The target is a bacterial protein containing a DUF503 domain. Its binding site lies mainly on β-strands, where small and aliphatic side chains form a nonpolar surface bordered by charged residues.

Target sequence: MRIAAITFRLHAPWVHSLKEKRMIVKSIIGKLQSRFHVSAAEIDEQDTHQIIVVGVAAIVPHNAQADSLMDKISRFVEENCEAEIIDEEREVR

Starting minibinder: RRRRSMRRRRALLLLYLRAAIRQHPEFDQEELERMARAVESGELSEEEIDRMFDEFVEMVERA

The two are predicted to dock like this:
């Protein structure tokens, strides 16, 4: 099998506290885990309230399924997260 | 500098281990949970994290 991983860098310019940030992070992580049955977590920039770095990981049979899943996840984040995607890194191992 | 890189690498390894735990009950769940707890403890060295990362990737490739 292969590991499919996406790292999103999100920008939420209206966020002025870590409490507001944690609400956004918890929301998108919960939605990702529920919709796709994937692992998701904040993996960096925990101290920067307007920047959110979320990792998403899944283990899939082949590269084609990894690419398809990552496309679906990317569209889902764009449609279901108020924070703007400013960078996206993909990896298949 | 190294600390930030190591923190992200540790977070990624934990993310991968949790993906295996969640998606693949056919994998050795006790072993995966022990690995995840070890990573969460913060007690693993950089070398031990890298070795665990390589071992996990190899396990997935063989599955």
């Amino acid at each position: 099998m292969r590991i499919a991983a996406i790292t999103f860098r999100l920008h939420a310019p209206w966020v002025h506290s870590l409490k507001e940030k944690r609400m956004i992070v918890k929301s998108i992580i919960g939605k990702l885990q529920s919709r796709f049955h994937v692992s998701a977590a904040e993996i960096d920039e925990q101290d920067t309230h307007q920047i959110i770095v979320v990792g998403v990981a899944a283990i899939v049979p082949h590269n084609a399924q990894a690419d398809s899943l990552m496309d679906k996840i990317s569209r889902f984040v764009e449609e279901n997260c108020e924070a703007e995607i400013i960078d996206e890194e993909r990896e298949v191992r | 500098r190294r600390r930030r890189s190591m923190r992200r690498r540790r977070a990624l390894l934990l993310l991968y281990l949790r993906a295996a735990i969640r998606q693949h009950p056919e994998f050795d769940q006790e072993e995966l949970e022990r690995m995840a707890r070890a990573v969460e403890s913060g007690e693993l060295s950089e070398e031990e994290i890298d070795r665990m990362f390589d071992e996990f990737v190899e396990m997935v490739e063989r599955a």

All structures and binding changes described here are computed predictions rather than observations. Target residues are identified as such throughout, and all others belong to the binder.

In the starting design, helix 1 lays Leu15, Tyr16 and Ala19 across the strands, while helix 3 sets Phe56 and Val60 against target Ile3 and Ile59. Each candidate is built from and compared with the reference, the best design so far.

It seems that phenylalanine in place of Ala11 and glutamine in place of Leu15 are together highly unfavorable to predicted binding. Position 11 rests on target Ile43 either way. Gln15 adds a hydrogen bond to target Ser39 but gives up leucine's packing against target Ser39, Ala40, Gly55, Val56 and Ala57, suggesting that an amide suits this patch poorly.

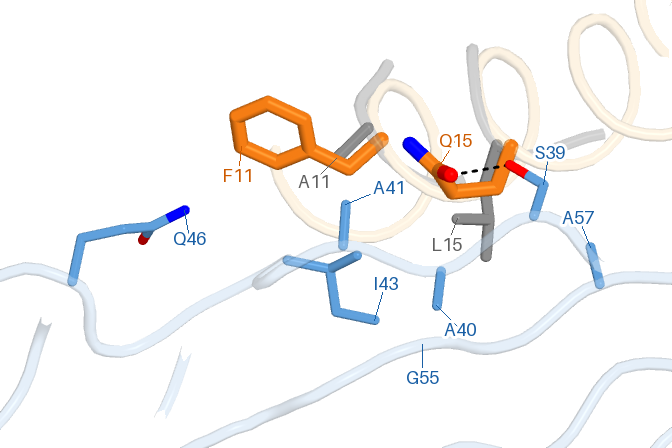
Phe11 and Gln15 near target Ser39, Ala41 and Ile43, with old side chains gray, new ones orange and target residues blue. In every panel, a dashed line is a polar contact in that particular model; the discussion ignores those that don't recur across predictions.

Isoleucine in place of Phe56, with tryptophan in place of Val60, is flagged by the prediction as probably far looser than the reference. The original pair covers target Ile3 and Ile59. The candidate cannot be placed reliably on the target, so a mismatch in shape is only an inference.

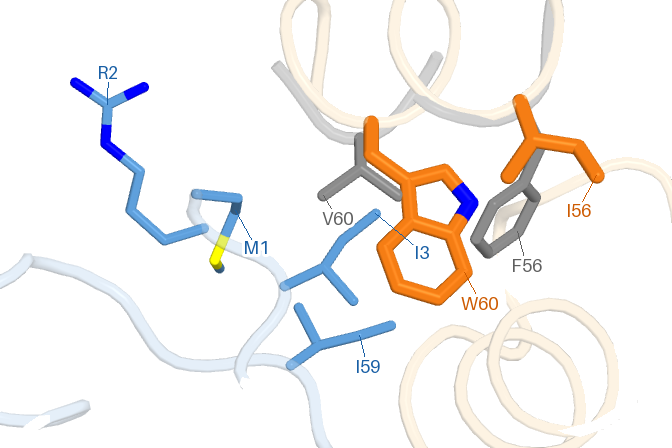
The swaps to Ile56 and Trp60, with target Met1, Arg2, Ile3 and Ile59.

Isoleucine in place of Arg8, with glutamine in place of Glu61, likely makes the modelled binder tighter, and this candidate becomes the reference. Ile8 still lies against target Asp44, shedding salt bridges to target Asp44 and Glu89 but also a possible repulsion from target Arg9. Gln61 meets target Arg93, whereas glutamate hardly reaches the target. Either swap could be responsible.

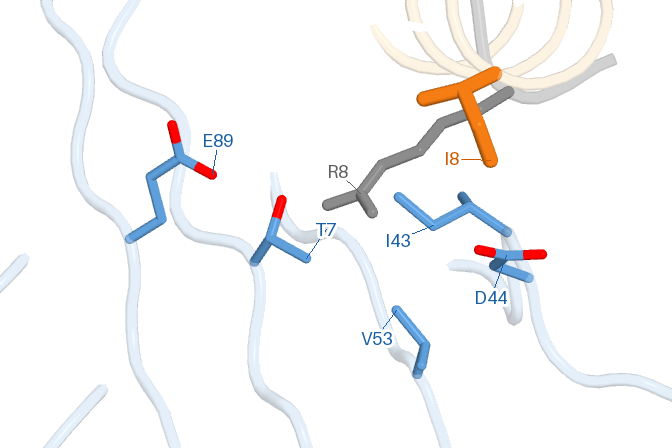
Isoleucine in place of Arg8, with target Ile43, Asp44 and Glu89.

Glycine in place of Leu15 and aspartate in place of Tyr16 seem very unfavorable to computed binding. No dependable binding arrangement emerges. The swaps remove side chains covering target Ile3, Ala5, Ala41 and Ala57, presumably leaving a gap and a charge on nonpolar surface. Glycine may also weaken the helix.

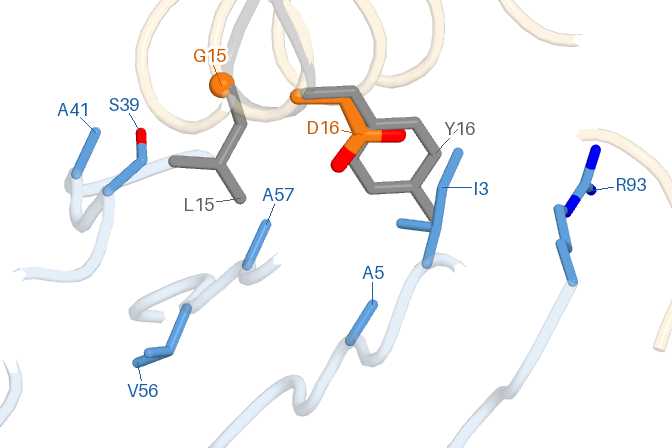
Gly15 and Asp16 overlaid on the reference pose, with target Ile3, Ala5, Ala41 and Ala57.

Glutamine in place of Arg22, with threonine in place of Gln23, is predicted to be probably indistinguishable from the reference, which stands. Hydrogen bonds to target Gln33, His37 and Ile59 disappear, and Thr23 simply leans on target His37. Those bonds may matter little, or a new one from Tyr16 to the backbone of target Ala5 may compensate.

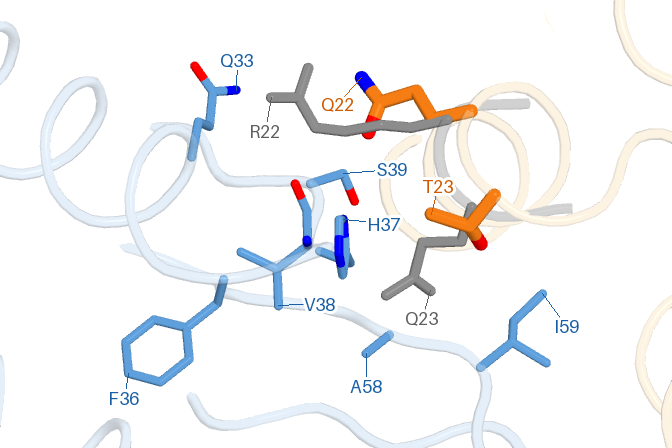
The swaps to Gln22 and Thr23, with target Gln33, His37 and Ile59.

Leucine in place of Val57 and phenylalanine in place of Gln61 likely leave predicted binding neither tighter nor looser, and are not kept. Position 57 shifts from target Arg93 to target Ile3, and Phe61 adds target Met1. Phe56 meanwhile loses target Ile3, so the packing may merely be redistributed.

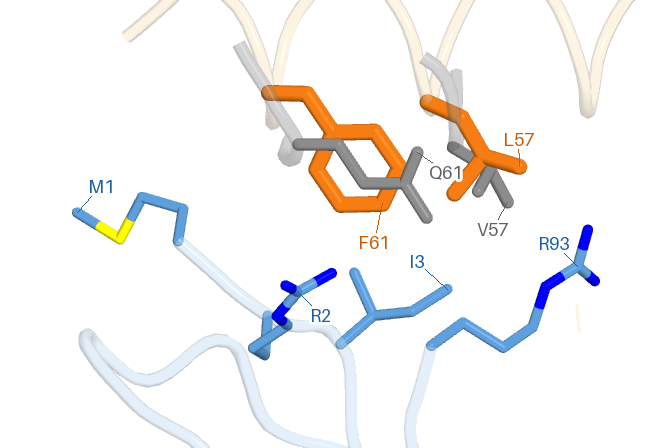
The swaps to Leu57 and Phe61, with target Met1, Ile3 and Arg93.

It seems that histidine in place of Tyr16 and phenylalanine in place of His24 are unfavorable to modelled binding. Both keep their packing partners, but position 24 loses its hydrogen bond to the backbone of target Ile59. That loss, or a smaller and more polar ring over target Ile3 and Ala57, could explain the decline.

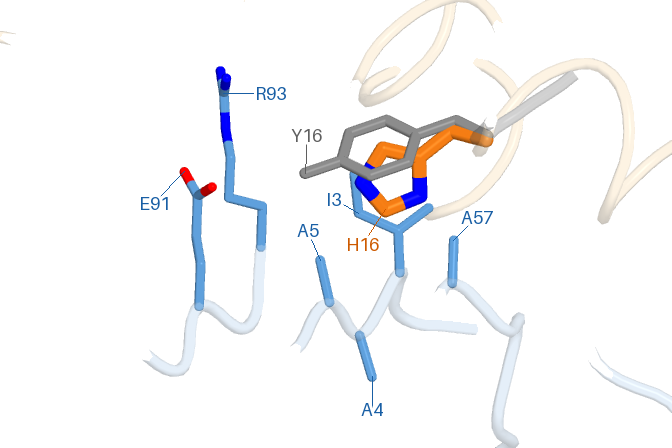
Histidine in place of Tyr16, with target Ile3, Ala5 and Ala57.

Tyrosine in place of Phe27, with methionine in place of Phe56, is flagged as probably much looser in the computed complex. Tyr27 only grazes target Met1, on which phenylalanine rests, and Met56 keeps target Ile3 but loses target Ile59. Together they appear to thin the nonpolar cover at this end of the site.

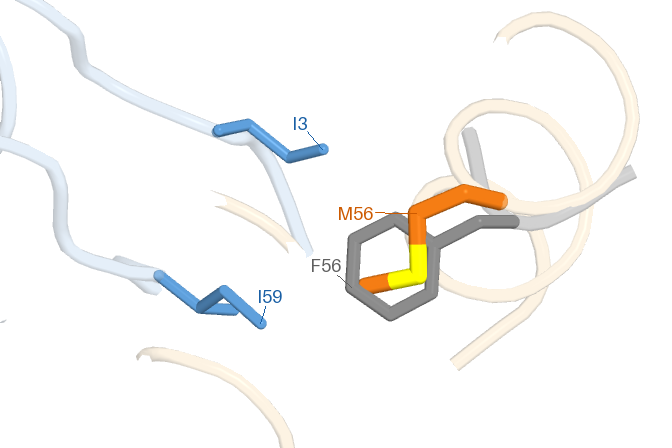
Methionine in place of Phe56, with target Ile3 and Ile59.

Alanine in place of Leu15 and isoleucine in place of Val60 are expected to make a far looser binder. Ile60 preserves all of valine's contacts. Ala15 retains the backbone hydrogen bond to target Ser39 but none of leucine's packing, which makes the shortened side chain the likelier cause.

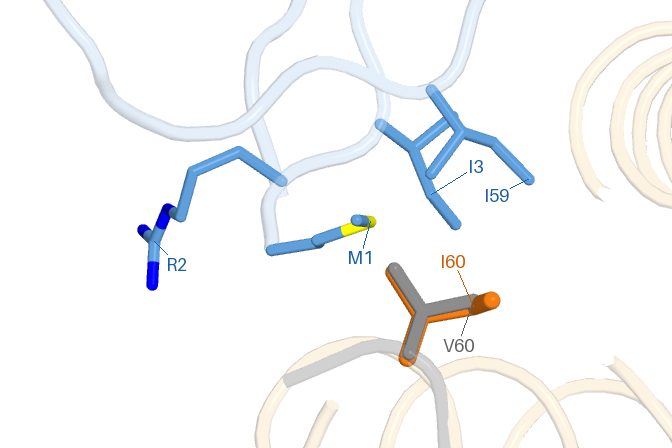
Isoleucine in place of Val60, with target Met1, Arg2, Ile3 and Ile59.

Glutamate in place of Val57 and leucine in place of Gln61 seem inconsequential for predicted binding, and the reference stays. Glu57 forms a salt bridge with target Arg93, against which both original residues lie, while Leu61 makes little contact. The gain and loss may cancel.

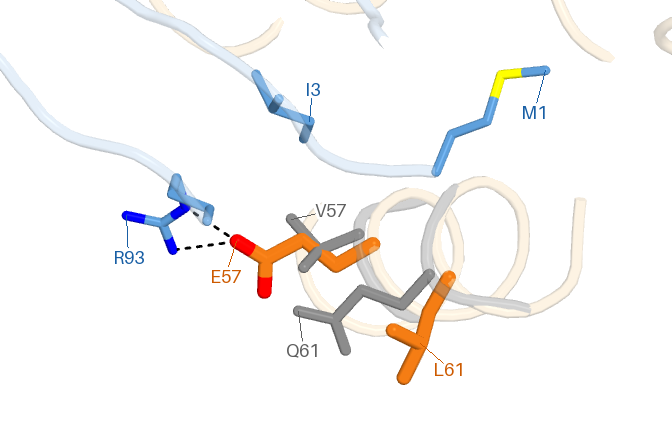
The swaps to Glu57 and Leu61, with target Met1, Ile3 and Arg93.

Tyrosine in place of Arg4, with valine in place of Ala63, is modelled as probably indistinguishable from the reference and is not retained. Tyr4 forfeits salt bridges to target Glu89 and Glu91, and Val63 trades a backbone hydrogen bond with target Met1 for packing. These bonds from terminal loops may contribute little.

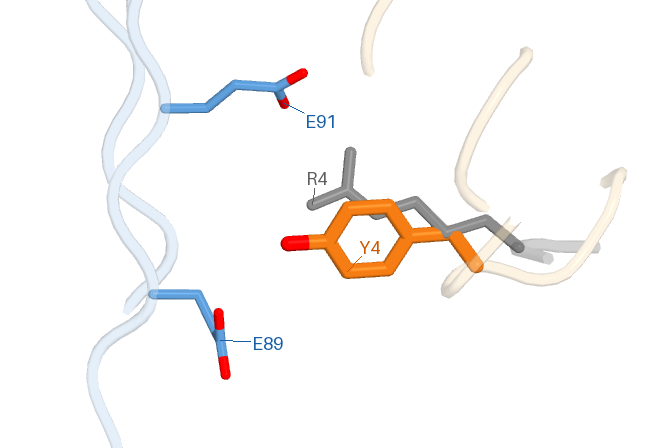
Tyrosine in place of Arg4, with target Glu89 and Glu91.

Valine in place of Tyr16, with leucine in place of Phe27, likely makes the modelled binder looser. Leu27 maintains contact with target Met1, while Val16 keeps target Ile3 and Ala57 but no longer reaches target Ala5. Valine's shorter reach and lower helix propensity are plausible causes.

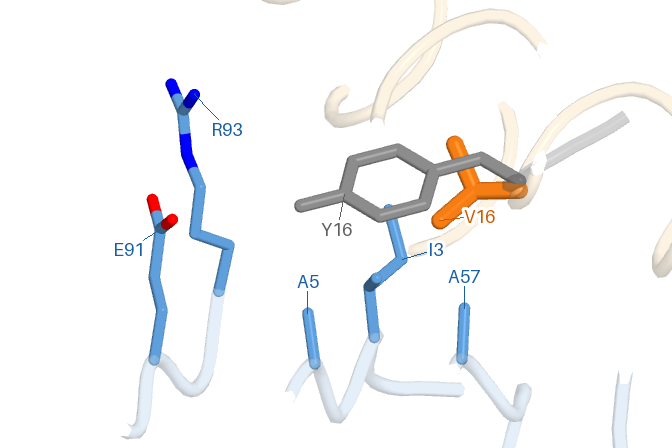
Valine in place of Tyr16, with target Ile3, Ala5 and Ala57.

It seems that phenylalanine in place of both Gln23 and Val60 is unfavorable to predicted binding. Phe23 lies on target His37 and Val38 without glutamine's hydrogen bonds. Phe60 loses contact with target Arg2 and the backbone hydrogen bond to target Met1. Since the earlier Thr23 candidate tolerates losing glutamine's bonds, bulk at position 60 is the stronger suspect.

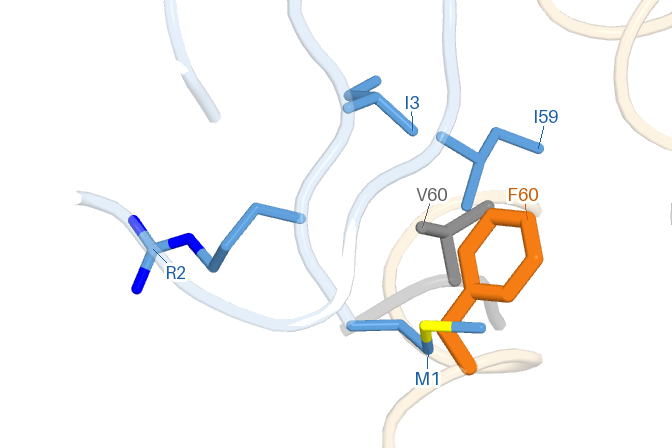
Phenylalanine in place of Val60, with target Met1, Arg2, Ile3 and Ile59.

Methionine in place of Leu12, with aspartate in place of Phe53, is flagged by the prediction as probably tighter, and this candidate becomes the reference. Leu12 only brushes target Ile43, and Met12 adds equally faint contacts with target Ala5 and Thr7. Asp53 replaces packing against target Arg93 with a salt bridge. Charge pairing is a plausible explanation, although neither swap is tested alone.

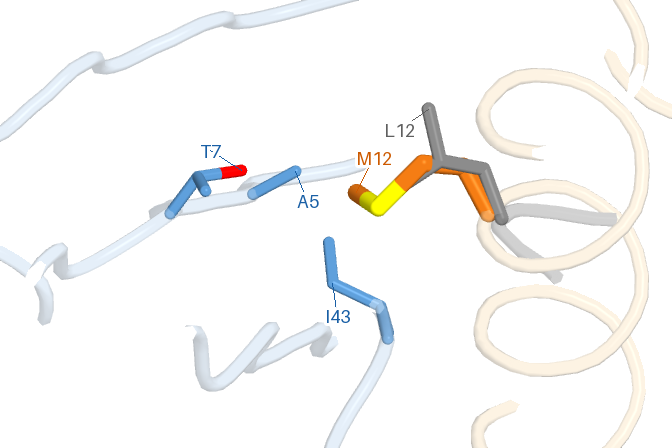
Methionine in place of Leu12, with target Ala5, Thr7 and Ile43.

Asparagine in place of Leu15 and phenylalanine in place of Val60 are expected to make the binder far looser than this reference. Asn15 gains hydrogen bonds to target Ser39 and Gly55 but leaves target Ala41, and Phe60 again lacks the backbone bond to target Met1. The new bonds may not repay the cost of burying an amide.

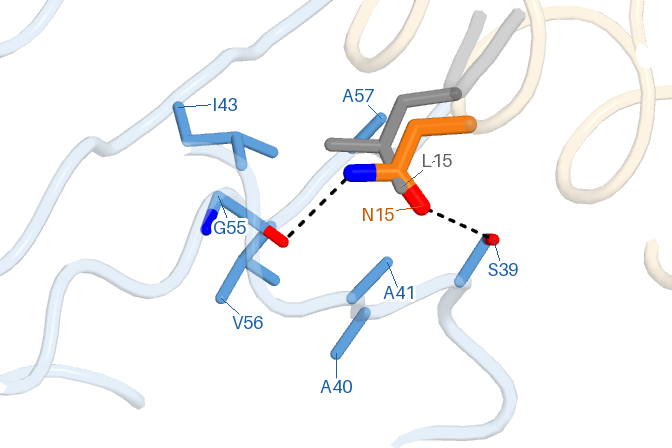
Asparagine in place of Leu15, with target Ser39, Ala41 and Gly55.

Methionine in place of Glu26 and tryptophan in place of Ala63 seem unfavorable to computed binding. Position 26 remains marginal, while Trp63 lies against target Met1 without alanine's backbone hydrogen bond. The Val63 candidate tolerates that same loss, so the cause may lie elsewhere, perhaps in Ala19 leaving target Ala57 and Arg22 leaving target Gln33 and His37.

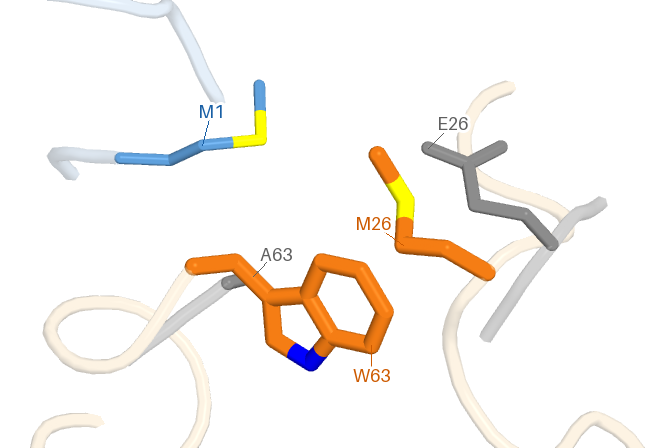
The swaps to Met26 and Trp63, with target Met1.

The best design overall carries isoleucine in place of Arg8, methionine in place of Leu12, aspartate in place of Phe53 and glutamine in place of Glu61. It is predicted to bind better than the start, with a confidently modelled interface.

Final sequence: RRRRSMRIRRAMLLLYLRAAIRQHPEFDQEELERMARAVESGELSEEEIDRMDDEFVEMVQRA

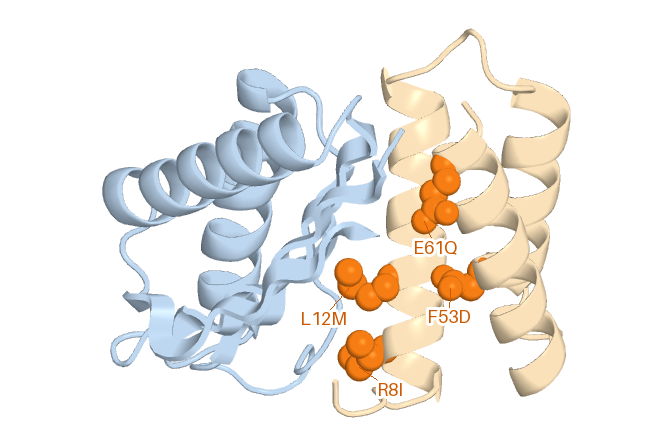
The final complex, with the target pale blue, the binder pale orange and side chains that differ from the start as orange spheres.

For this target, the predictions favor a closely fitted nonpolar core, although the paired swaps make each position's role an inference. Helix 1 does best with leucine at 15, over target Ser39 to Ala41 and Gly55, and tyrosine at 16, over target Ile3 and Ala57. Helix 3 does best with phenylalanine at 56 and compact valine at 60, against target Ile3 and Ile59. At the rim, the favored combination has uncharged residues at 8 and 61, methionine at 12 and an acid at 53 facing target Arg93, while positions 4, 22 and 57 appear more permissive. The predictions argue against small or polar residues at 15, smaller side chains at 16, nonaromatic replacements at 56 and bulky aromatics at 60 or, more tentatively, 63.